Binder design against a DUF6998 domain-containing protein

Target sequence: MTLDQESALAAFFKAVDRLEEVGVIRSSRFLGDIGEFLCADAFGTVLVEELRQPGHDGVHDEKRVQIKFNNSPTGNNINLGNPEKYDEVVVVIGPRSKLRESEHQPGEFRFYRFSSSEVRPWRTGNNNFYCAKERIVNCTNKHVIRSGEGAGVL

Starting binder sequence: SSETRRRLEELMRRIREAGSMTPDEMVELIMLAREAAREAREAGESMEQILLIIARTLGLLEEILEQ

Predicted starting complex, target first:
């Protein structure tokens, strides 16, 4: 982060803290924008998934991956955005999420991957694409990272 | 383990125990998460491992801000 971005964040959080203290706001919607910033900083706007092909070493296919975080105890769904703008969406469900499955353990984050072709039929009348709990439960590409697994264990 | 990741974990633990977070701590969380995610990427960690760093940080921010 630049010094200007750090300064702006510090000023913003002081204002948020004060507004919460006096009861004007209770929302954390701005965390979505911060999450997008952190993802863009770490990955860029498109993630590359490595794919090895027979006879070729180190060949990579590029995919447009959208990331959606949800850890809200009150939200009934997640807006997945426009599936024509990505090849895959990864939904990250936290331990406080109302959308978590019954087997979700405290402190866990679970990863649910959907292709754009899977999401496209979910379109509503206003051309929105929502992920409710049934989509989480029925997801065919689920992943859990546990302590002690592979490189980068914390 | 990386020193950045260790500092991030320690800060998160202190905030959970305190049940509150100052604006300066919120900035520090974001800075450490950014650095830890970058280091994880440079170390060749999976997308999910990098996303976990970010998700845990955002989850704590959300938890404290929405109490």
């Amino acid at each position: 982060m630049t010094l200007d971005q750090e300064s702006a964040l510090a000023a913003f959080f002081k204002a948020v803290d004060r507004l919460e203290e006096v009861g004007v706001i209770r929302s954390s919607r701005f965390l979505g924008d911060i999450g997008e910033f952190l993802c863009a900083d770490a990955f860029g706007t498109v993630l590359v998934e490595e794919l090895r092909q027979p006879g070729h070493d180190g060949v990579h296919d590029e995919k447009r991956v959208q990331i959606k975080f949800n850890n809200s105890p009150t939200g009934n769904n997640i807006n997945l955005g426009n599936p024509e703008k990505y090849d895959e969406v990864v939904v990250v469900i936290g331990p406080r999420s109302k959308l978590r499955e019954s087997e979700h353990q405290p402190g866990e984050f679970r990863f649910y991957r959907f292709s754009s072709s899977e999401v496209r039929p979910w379109r509503t009348g206003n051309n929105n694409f929502y992920c409710a709990k049934e989509r989480i439960v029925n997801c065919t590409n689920k992943h859990v990272i546990r302590s002690g697994e592979g490189a980068g264990v914390l | 383990s990386s020193e950045t990741r260790r500092r991030l974990e320690e800060l998160m633990r202190r905030i959970r125990e305190a049940g509150s977070m100052t604006p300066d701590e919120m900035v520090e969380l974001i800075m450490l998460a950014r650095e830890a995610a970058r280091e994880a990427r440079e170390a060749g960690e999976s997308m999910e491992q990098i996303l976990l760093i970010i998700a845990r940080t955002l989850g704590l921010l959300e938890e404290i801000l929405e109490q």

Every structure here is computed rather than measured, and each effect on binding is a judgement drawn from how a structure prediction model rates the interface.

1. What does A55→F, in helix 3 of the starting binder, do? Prediction: It gives a better predicted binder, which becomes the current lead. The small alanine reaches only target F69 and F109. Phenylalanine keeps those neighbours and extends to target C39, I67 and V92, so the ring probably fills a hydrophobic space between the target's helix and strands. Nearby, binder I54 and L58 give up their contact with target F69.

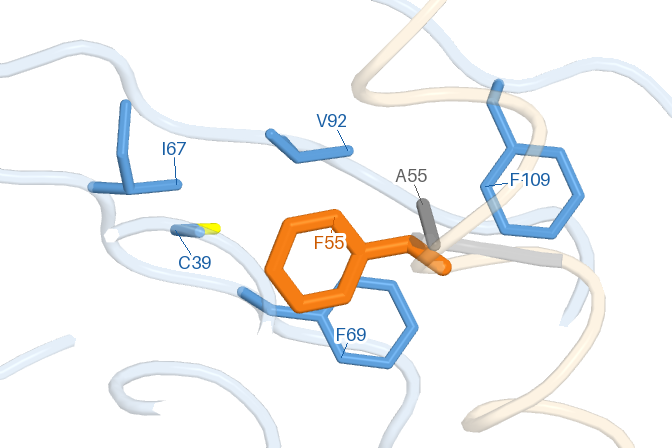
Binder A55→F beside target C39, I67, F69, V92 and F109, with the old side chain in gray, the new one in orange and target residues in blue. The close-ups each come from a single predicted structure, whose polar contacts are dashed; the description keeps to bonds found in a majority of the models.

2. How does the binder fare with R56→L/E63→Q, both in helix 3? Prediction: This is a poorer predicted binder, and the current lead stays. Binder R56 lies against target F109 and L154 and hydrogen-bonds to the latter's backbone. Leucine, whose side chain cannot make that bond, retains only the contact with target L154. Binder E63 meets target R96, whereas glutamine finds no steady partner. Either loss could matter.

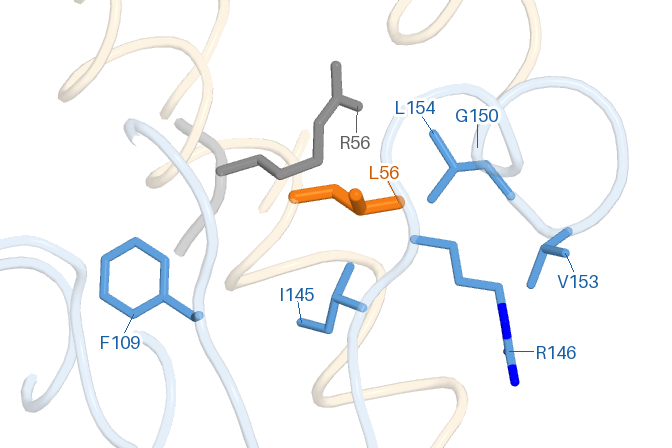
Binder R56→L with target F109, I145, V153 and L154.

3. What follows from M31→S/E62→F, in binder helices 2 and 3? Prediction: The design is a far poorer predicted binder and is set aside. In the current lead, M31 rests on target E6, while binder E62 only grazes target S28, L31, F69, N71 and R96. The variant cannot be placed reliably on the target, so there are no new contacts to explain the result or to separate the substitutions.

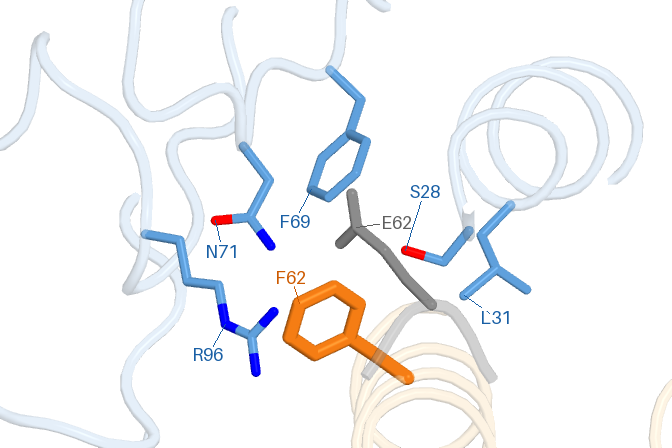
Binder E62→F near target S28, L31, F69, N71 and R96.

4. What happens with R41→E/F55→L, again in binder helices 2 and 3? Prediction: A far poorer predicted binder results, and neither substitution is kept. Before the change, binder R41 hydrogen-bonds to the backbone of target A42, and binder F55 sits among target C39, I67, F69, V92 and F109. Afterwards the modelled placement is too uncertain to read. Charged glutamate cannot donate that hydrogen bond and leucine fills less space than phenylalanine, so both are plausible causes.

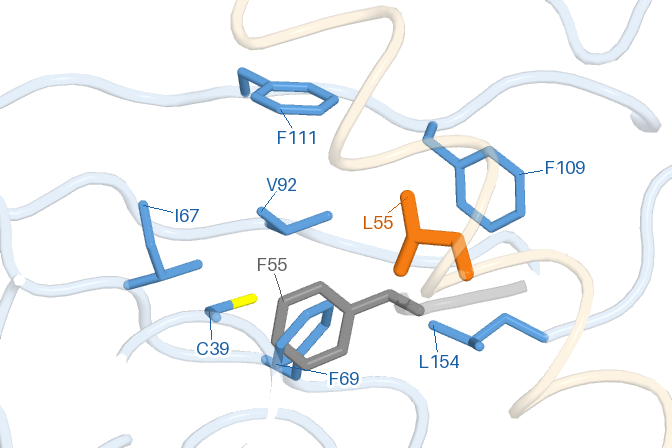
Binder F55→L among target C39, I67, F69, V92, F109 and F111.

5. Does I50→V/E62→Q, in binder helix 3, make a difference? Prediction: The pair makes a better predicted binder and is carried forward. Valine keeps the contact that isoleucine has with target F43. Where binder E62 only skims the surface, glutamine settles against target L31 and hydrogen-bonds to target N71. Binder E66 also gains a salt bridge to target R96. A neutral amide may suit this partly polar patch, though the step does not isolate it.

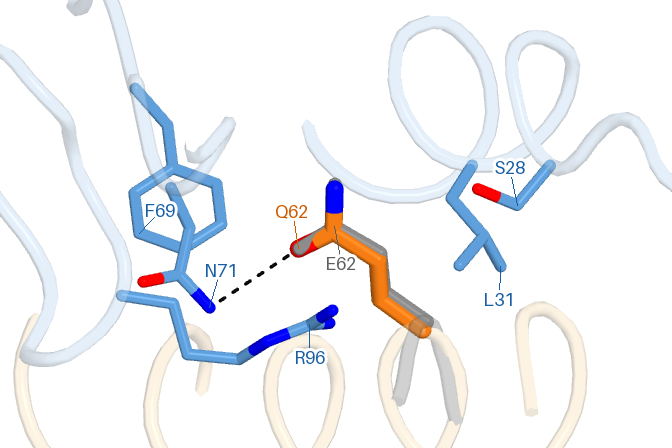
Binder E62→Q with target S28, L31, F69, N71 and R96.

6. What is the effect of L51→A/F55→M, a turn apart in binder helix 3? Prediction: The variant is a far poorer predicted binder, so the current lead stands. Alanine keeps target F111 but loses the leucine's reach to target F43 and I67. Methionine keeps target F69 and F109 but lets go of C39, I67 and V92. Together, the substitutions probably leave this hydrophobic region underfilled.

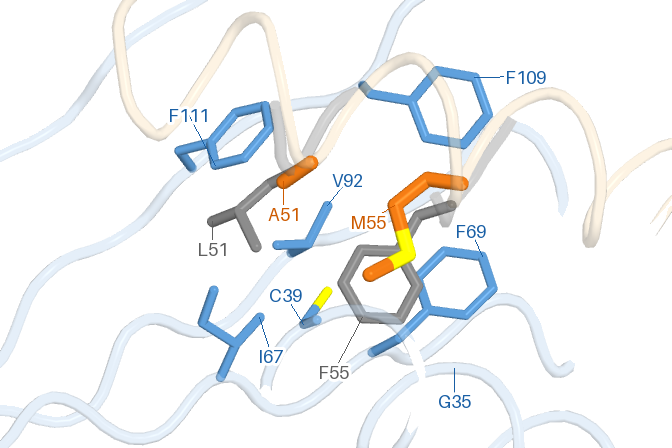
Binder L51→A/F55→M with target C39, I67, F69, V92, F109 and F111.

7. Where does R34→Y/L52→M, in binder helices 2 and 3, leave the design? Prediction: It becomes a far poorer predicted binder, and the pair is dropped. Tyrosine hydrogen-bonds to target D41 and the backbone of target M1, but the arginine's salt bridge to target D41 disappears, as does the one from binder R38. Methionine keeps target F109 and I145 and adds S147. The new contacts may not repay the lost charge pairing, although a cost from methionine cannot be excluded.

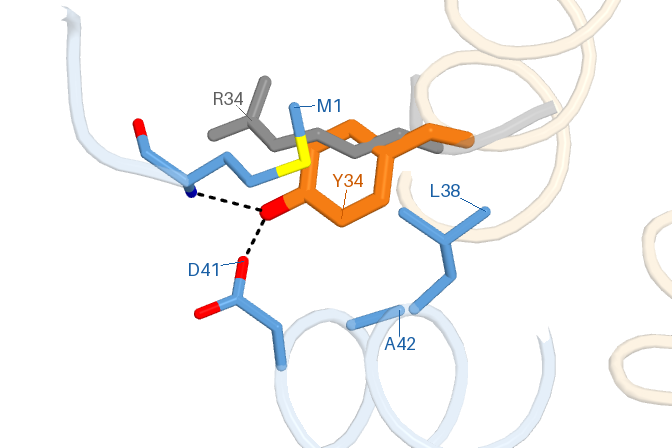
Binder R34→Y beside target M1, L38, D41 and A42.

8. What about M26→K/Q67→E, in helix 2 and at the binder's C-terminus? Prediction: This gives a far poorer predicted binder and is not kept. Lysine, like methionine, touches target F13, and it adds a salt bridge to target D17. However, binder P23 loses target F13 and K14. Binder position 67 has no steady target contact in either form. A charge beside the aromatic ring may disturb local packing, but the substitutions are not tested separately.

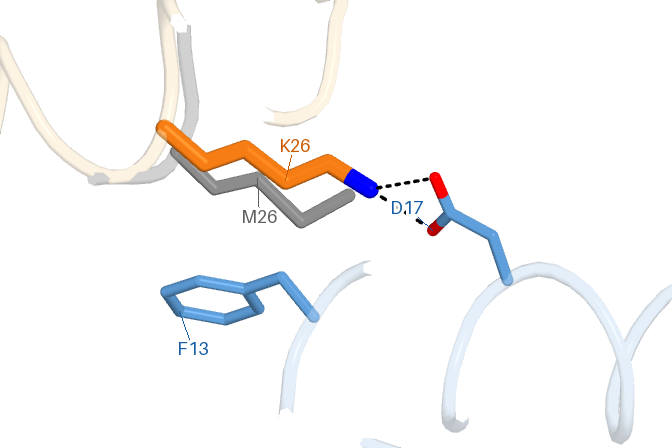
Binder M26→K next to target F13 and D17.

9. How does R41→N/L52→Y, in binder helices 2 and 3, turn out? Prediction: A better predicted binder emerges and becomes the current lead. Asparagine keeps the contact with target F43 and makes a hydrogen bond to the backbone of target A42, which arginine no longer makes in the step 5 design. Tyrosine covers target F109 and I145, as leucine does, with a broader face. Binder M47 gains target R113, while binder F55 loses target F109. The hydrogen bond, the ring or both could account for the gain.

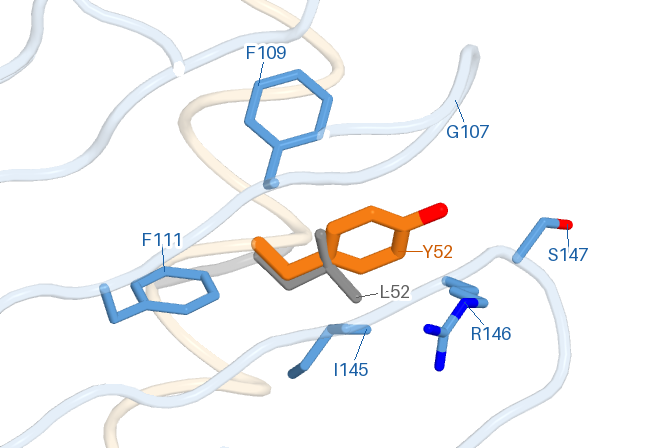
Binder L52→Y with target G107, F109, F111, I145 and S147.

10. What does Q62→F do on its own in binder helix 3? Prediction: It makes a far poorer predicted binder, so glutamine stays. Phenylalanine keeps the contact with target L31 and adds target S28, while binder E66 stops resting against that serine. The bulky, nonpolar ring may crowd a polar edge of the site. That reading also fits step 3, which places phenylalanine at the same position.

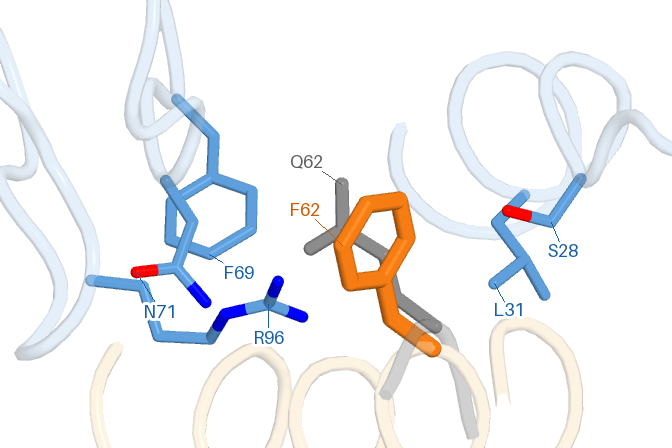
Binder Q62→F near target S28, L31, F69, N71 and R96.

11. How does L61→I, in binder helix 3, compare with the current lead? Prediction: It is about as good a predicted binder, and the current lead is retained. Leucine touches target F13 and L31, while isoleucine reaches only the latter. Elsewhere, binder I30 gains target L38 and binder L58 gains target I34. These small shifts in hydrophobic packing seem to balance out.

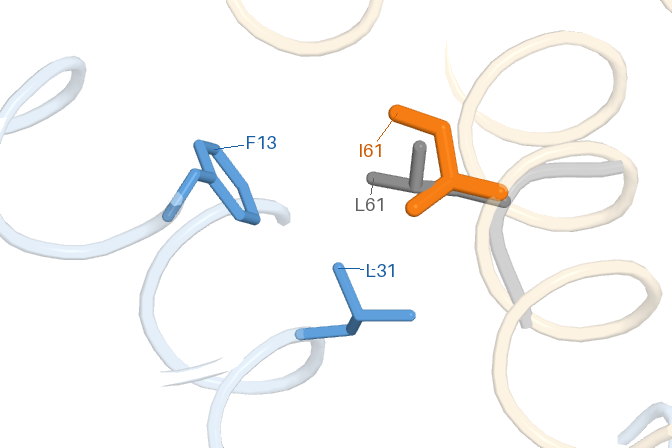
Binder L61→I beside target F13 and L31.

12. What comes of M21→Q/E45→A, both in binder loops? Prediction: The result is a poorer predicted binder and is set aside. Neither position has a steady target contact before or after. Binder Q49 loses target I145, while binder V27, I30 and F55 pick up hydrophobic contacts. The contacts do not explain this outcome.

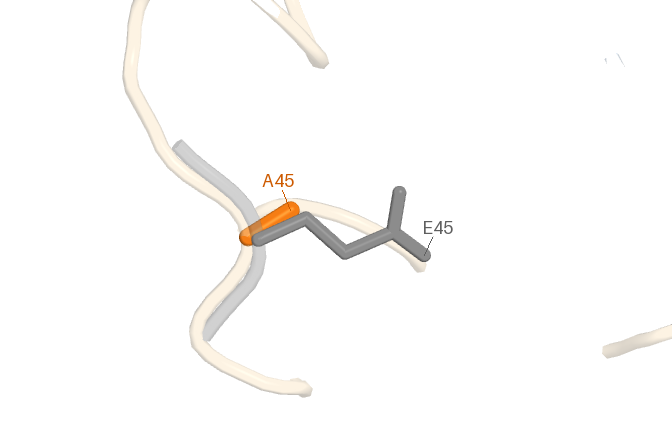
Binder E45→A, with no target residue close enough to be drawn.

13. What if F55→I is made alone in binder helix 3? Prediction: The design is a far poorer predicted binder, and phenylalanine remains. Isoleucine keeps target V92 but trades target C39, I67 and F69 for F111 and I145. A shorter, branched side chain apparently cannot span the space that the ring occupies. Alanine fares worse here too, as do the paired variants carrying leucine or methionine, which suggests that shape and size matter as well as hydrophobicity.

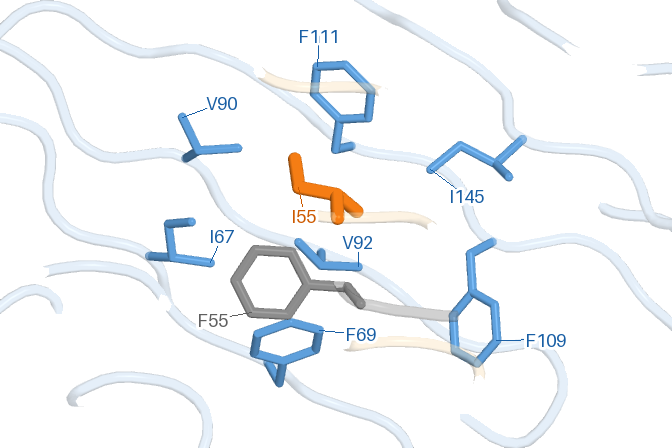
Binder F55→I among target I67, F69, V92, F111 and I145.

14. How does the binder respond to M26→L in helix 2? Prediction: It becomes a poorer predicted binder, so methionine is kept. Methionine lies against target F13, whereas leucine makes no steady target contact, and binder I30 loses that ring too. The longer, more flexible methionine probably reaches a surface that leucine misses, and does so without the charge that lysine brings in step 8.

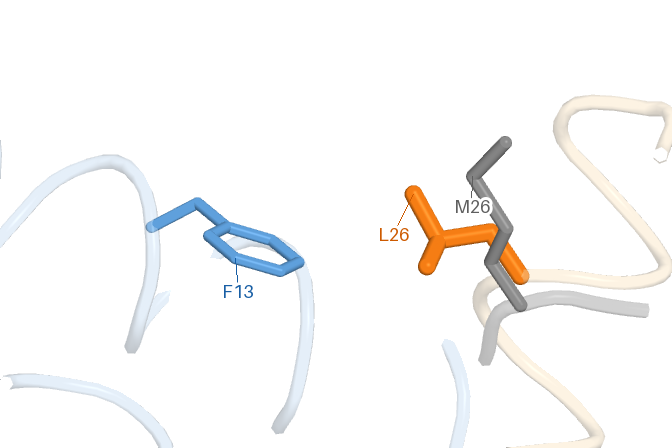
Binder M26→L next to target F13.

15. What is the outcome of I30→R/L51→I, in binder helices 2 and 3? Prediction: The pair yields a far poorer predicted binder and is dropped. Binder I30 nestles among target L9, F13 and I34, of which arginine keeps only F13. Binder P23 also loses target F13, K14 and D17. Isoleucine at binder position 51 keeps target F43, I67 and F111 and adds C39 and V92. Putting arginine in a hydrophobic patch is a likely cost, though the isoleucine's different shape may contribute.

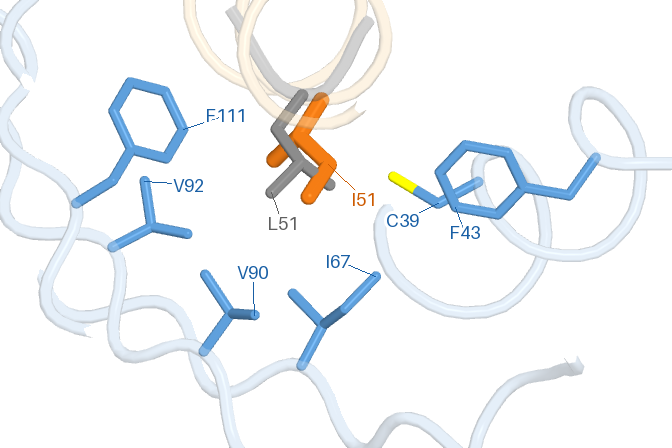
Binder L51→I with target C39, F43, I67, V90, V92 and F111.

16. What does L51→Y bring to binder helix 3? Prediction: A far poorer predicted binder is the result, and leucine stays. Tyrosine retains target F43, I67 and F111 and adds C39 and V90, while binder M47 loses its own contact with target V90. Touching more of the target need not mean fitting it better. The ring may be too large here, or its hydroxyl may be buried without a partner.

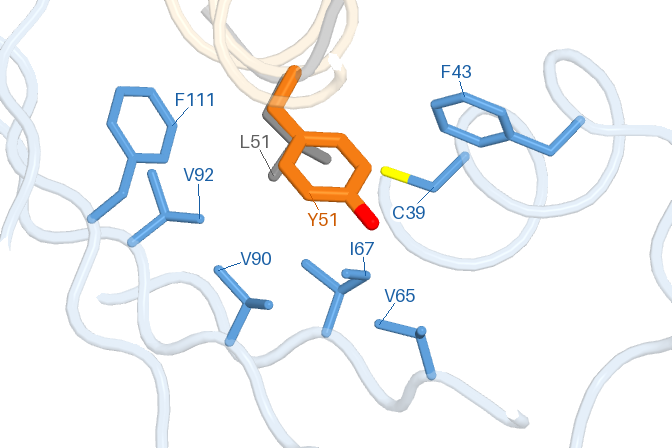
Binder L51→Y among target C39, F43, I67, V90 and F111.

17. How does P23→W/R38→D, in binder helix 2, fare? Prediction: It is a poorer predicted binder, leaving the current lead in place. Tryptophan meets target F13, K14 and D17, just as proline does. Aspartate loses the arginine's salt bridge to target D41 and only brushes that residue and target A42. Binder Q62 also loses target L31. Setting one acid beside another is a plausible cause, but the tryptophan's share is unknown.

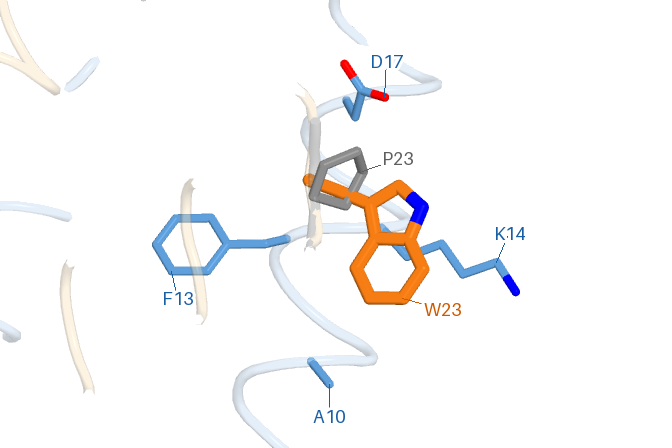
Binder P23→W beside target A10, F13, K14 and D17.

The best design overall is the one from step 9, which carries R41→N/I50→V/L52→Y/A55→F/E62→Q. It is a far better predicted binder than the starting design, and its interface is modelled with confidence.

Final binder sequence: SSETRRRLEELMRRIREAGSMTPDEMVELIMLAREAAREANEAGESMEQVLYIIFRTLGLLQEILEQ

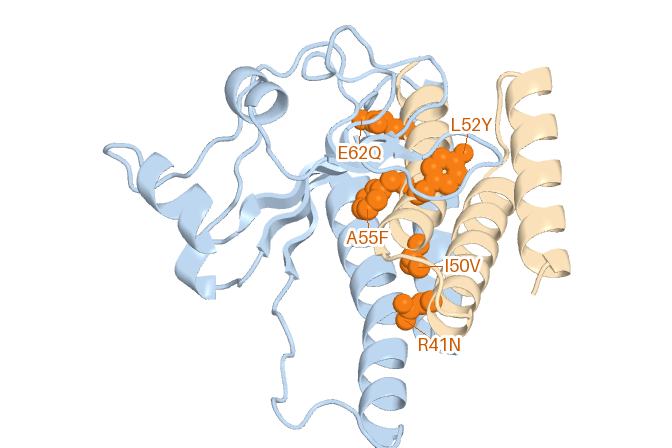
The whole final complex, with the target in pale blue, the binder in pale orange and the side chains that differ from the start as orange spheres.

What does this target want from a binder? The predictions favor a closely fitted hydrophobic face on binder helix 3. Phenylalanine at 55, against target C39, I67, F69 and V92, is the clearest preference. Beside it, leucine at 51 suits target F43, I67 and F111, and binder I54 and L58 cover target L38. Binder position 61 accepts leucine or isoleucine. On helix 2, binder M26 and I30 supply nonpolar contact around target F13.

Around that core, the predictions favor keeping charge pairs: binder R34 and R38 with target D41. Binder E48, which is never varied, pairs with target R113. Binder N41 with Y52, and V50 with Q62, are favored as pairs. They place neutral amides near target A42 and L31, a small hydrophobic side chain on target F43, and a ring over target F109 and I145.

The predictions argue against isoleucine at binder position 55, tyrosine at 51, phenylalanine at 62 and leucine at 26. Less certainly, because the evidence comes from paired substitutions, they also disfavor shrinking binder position 51, putting a charge at 26 or 30, and removing the arginines at 34, 38 or 56.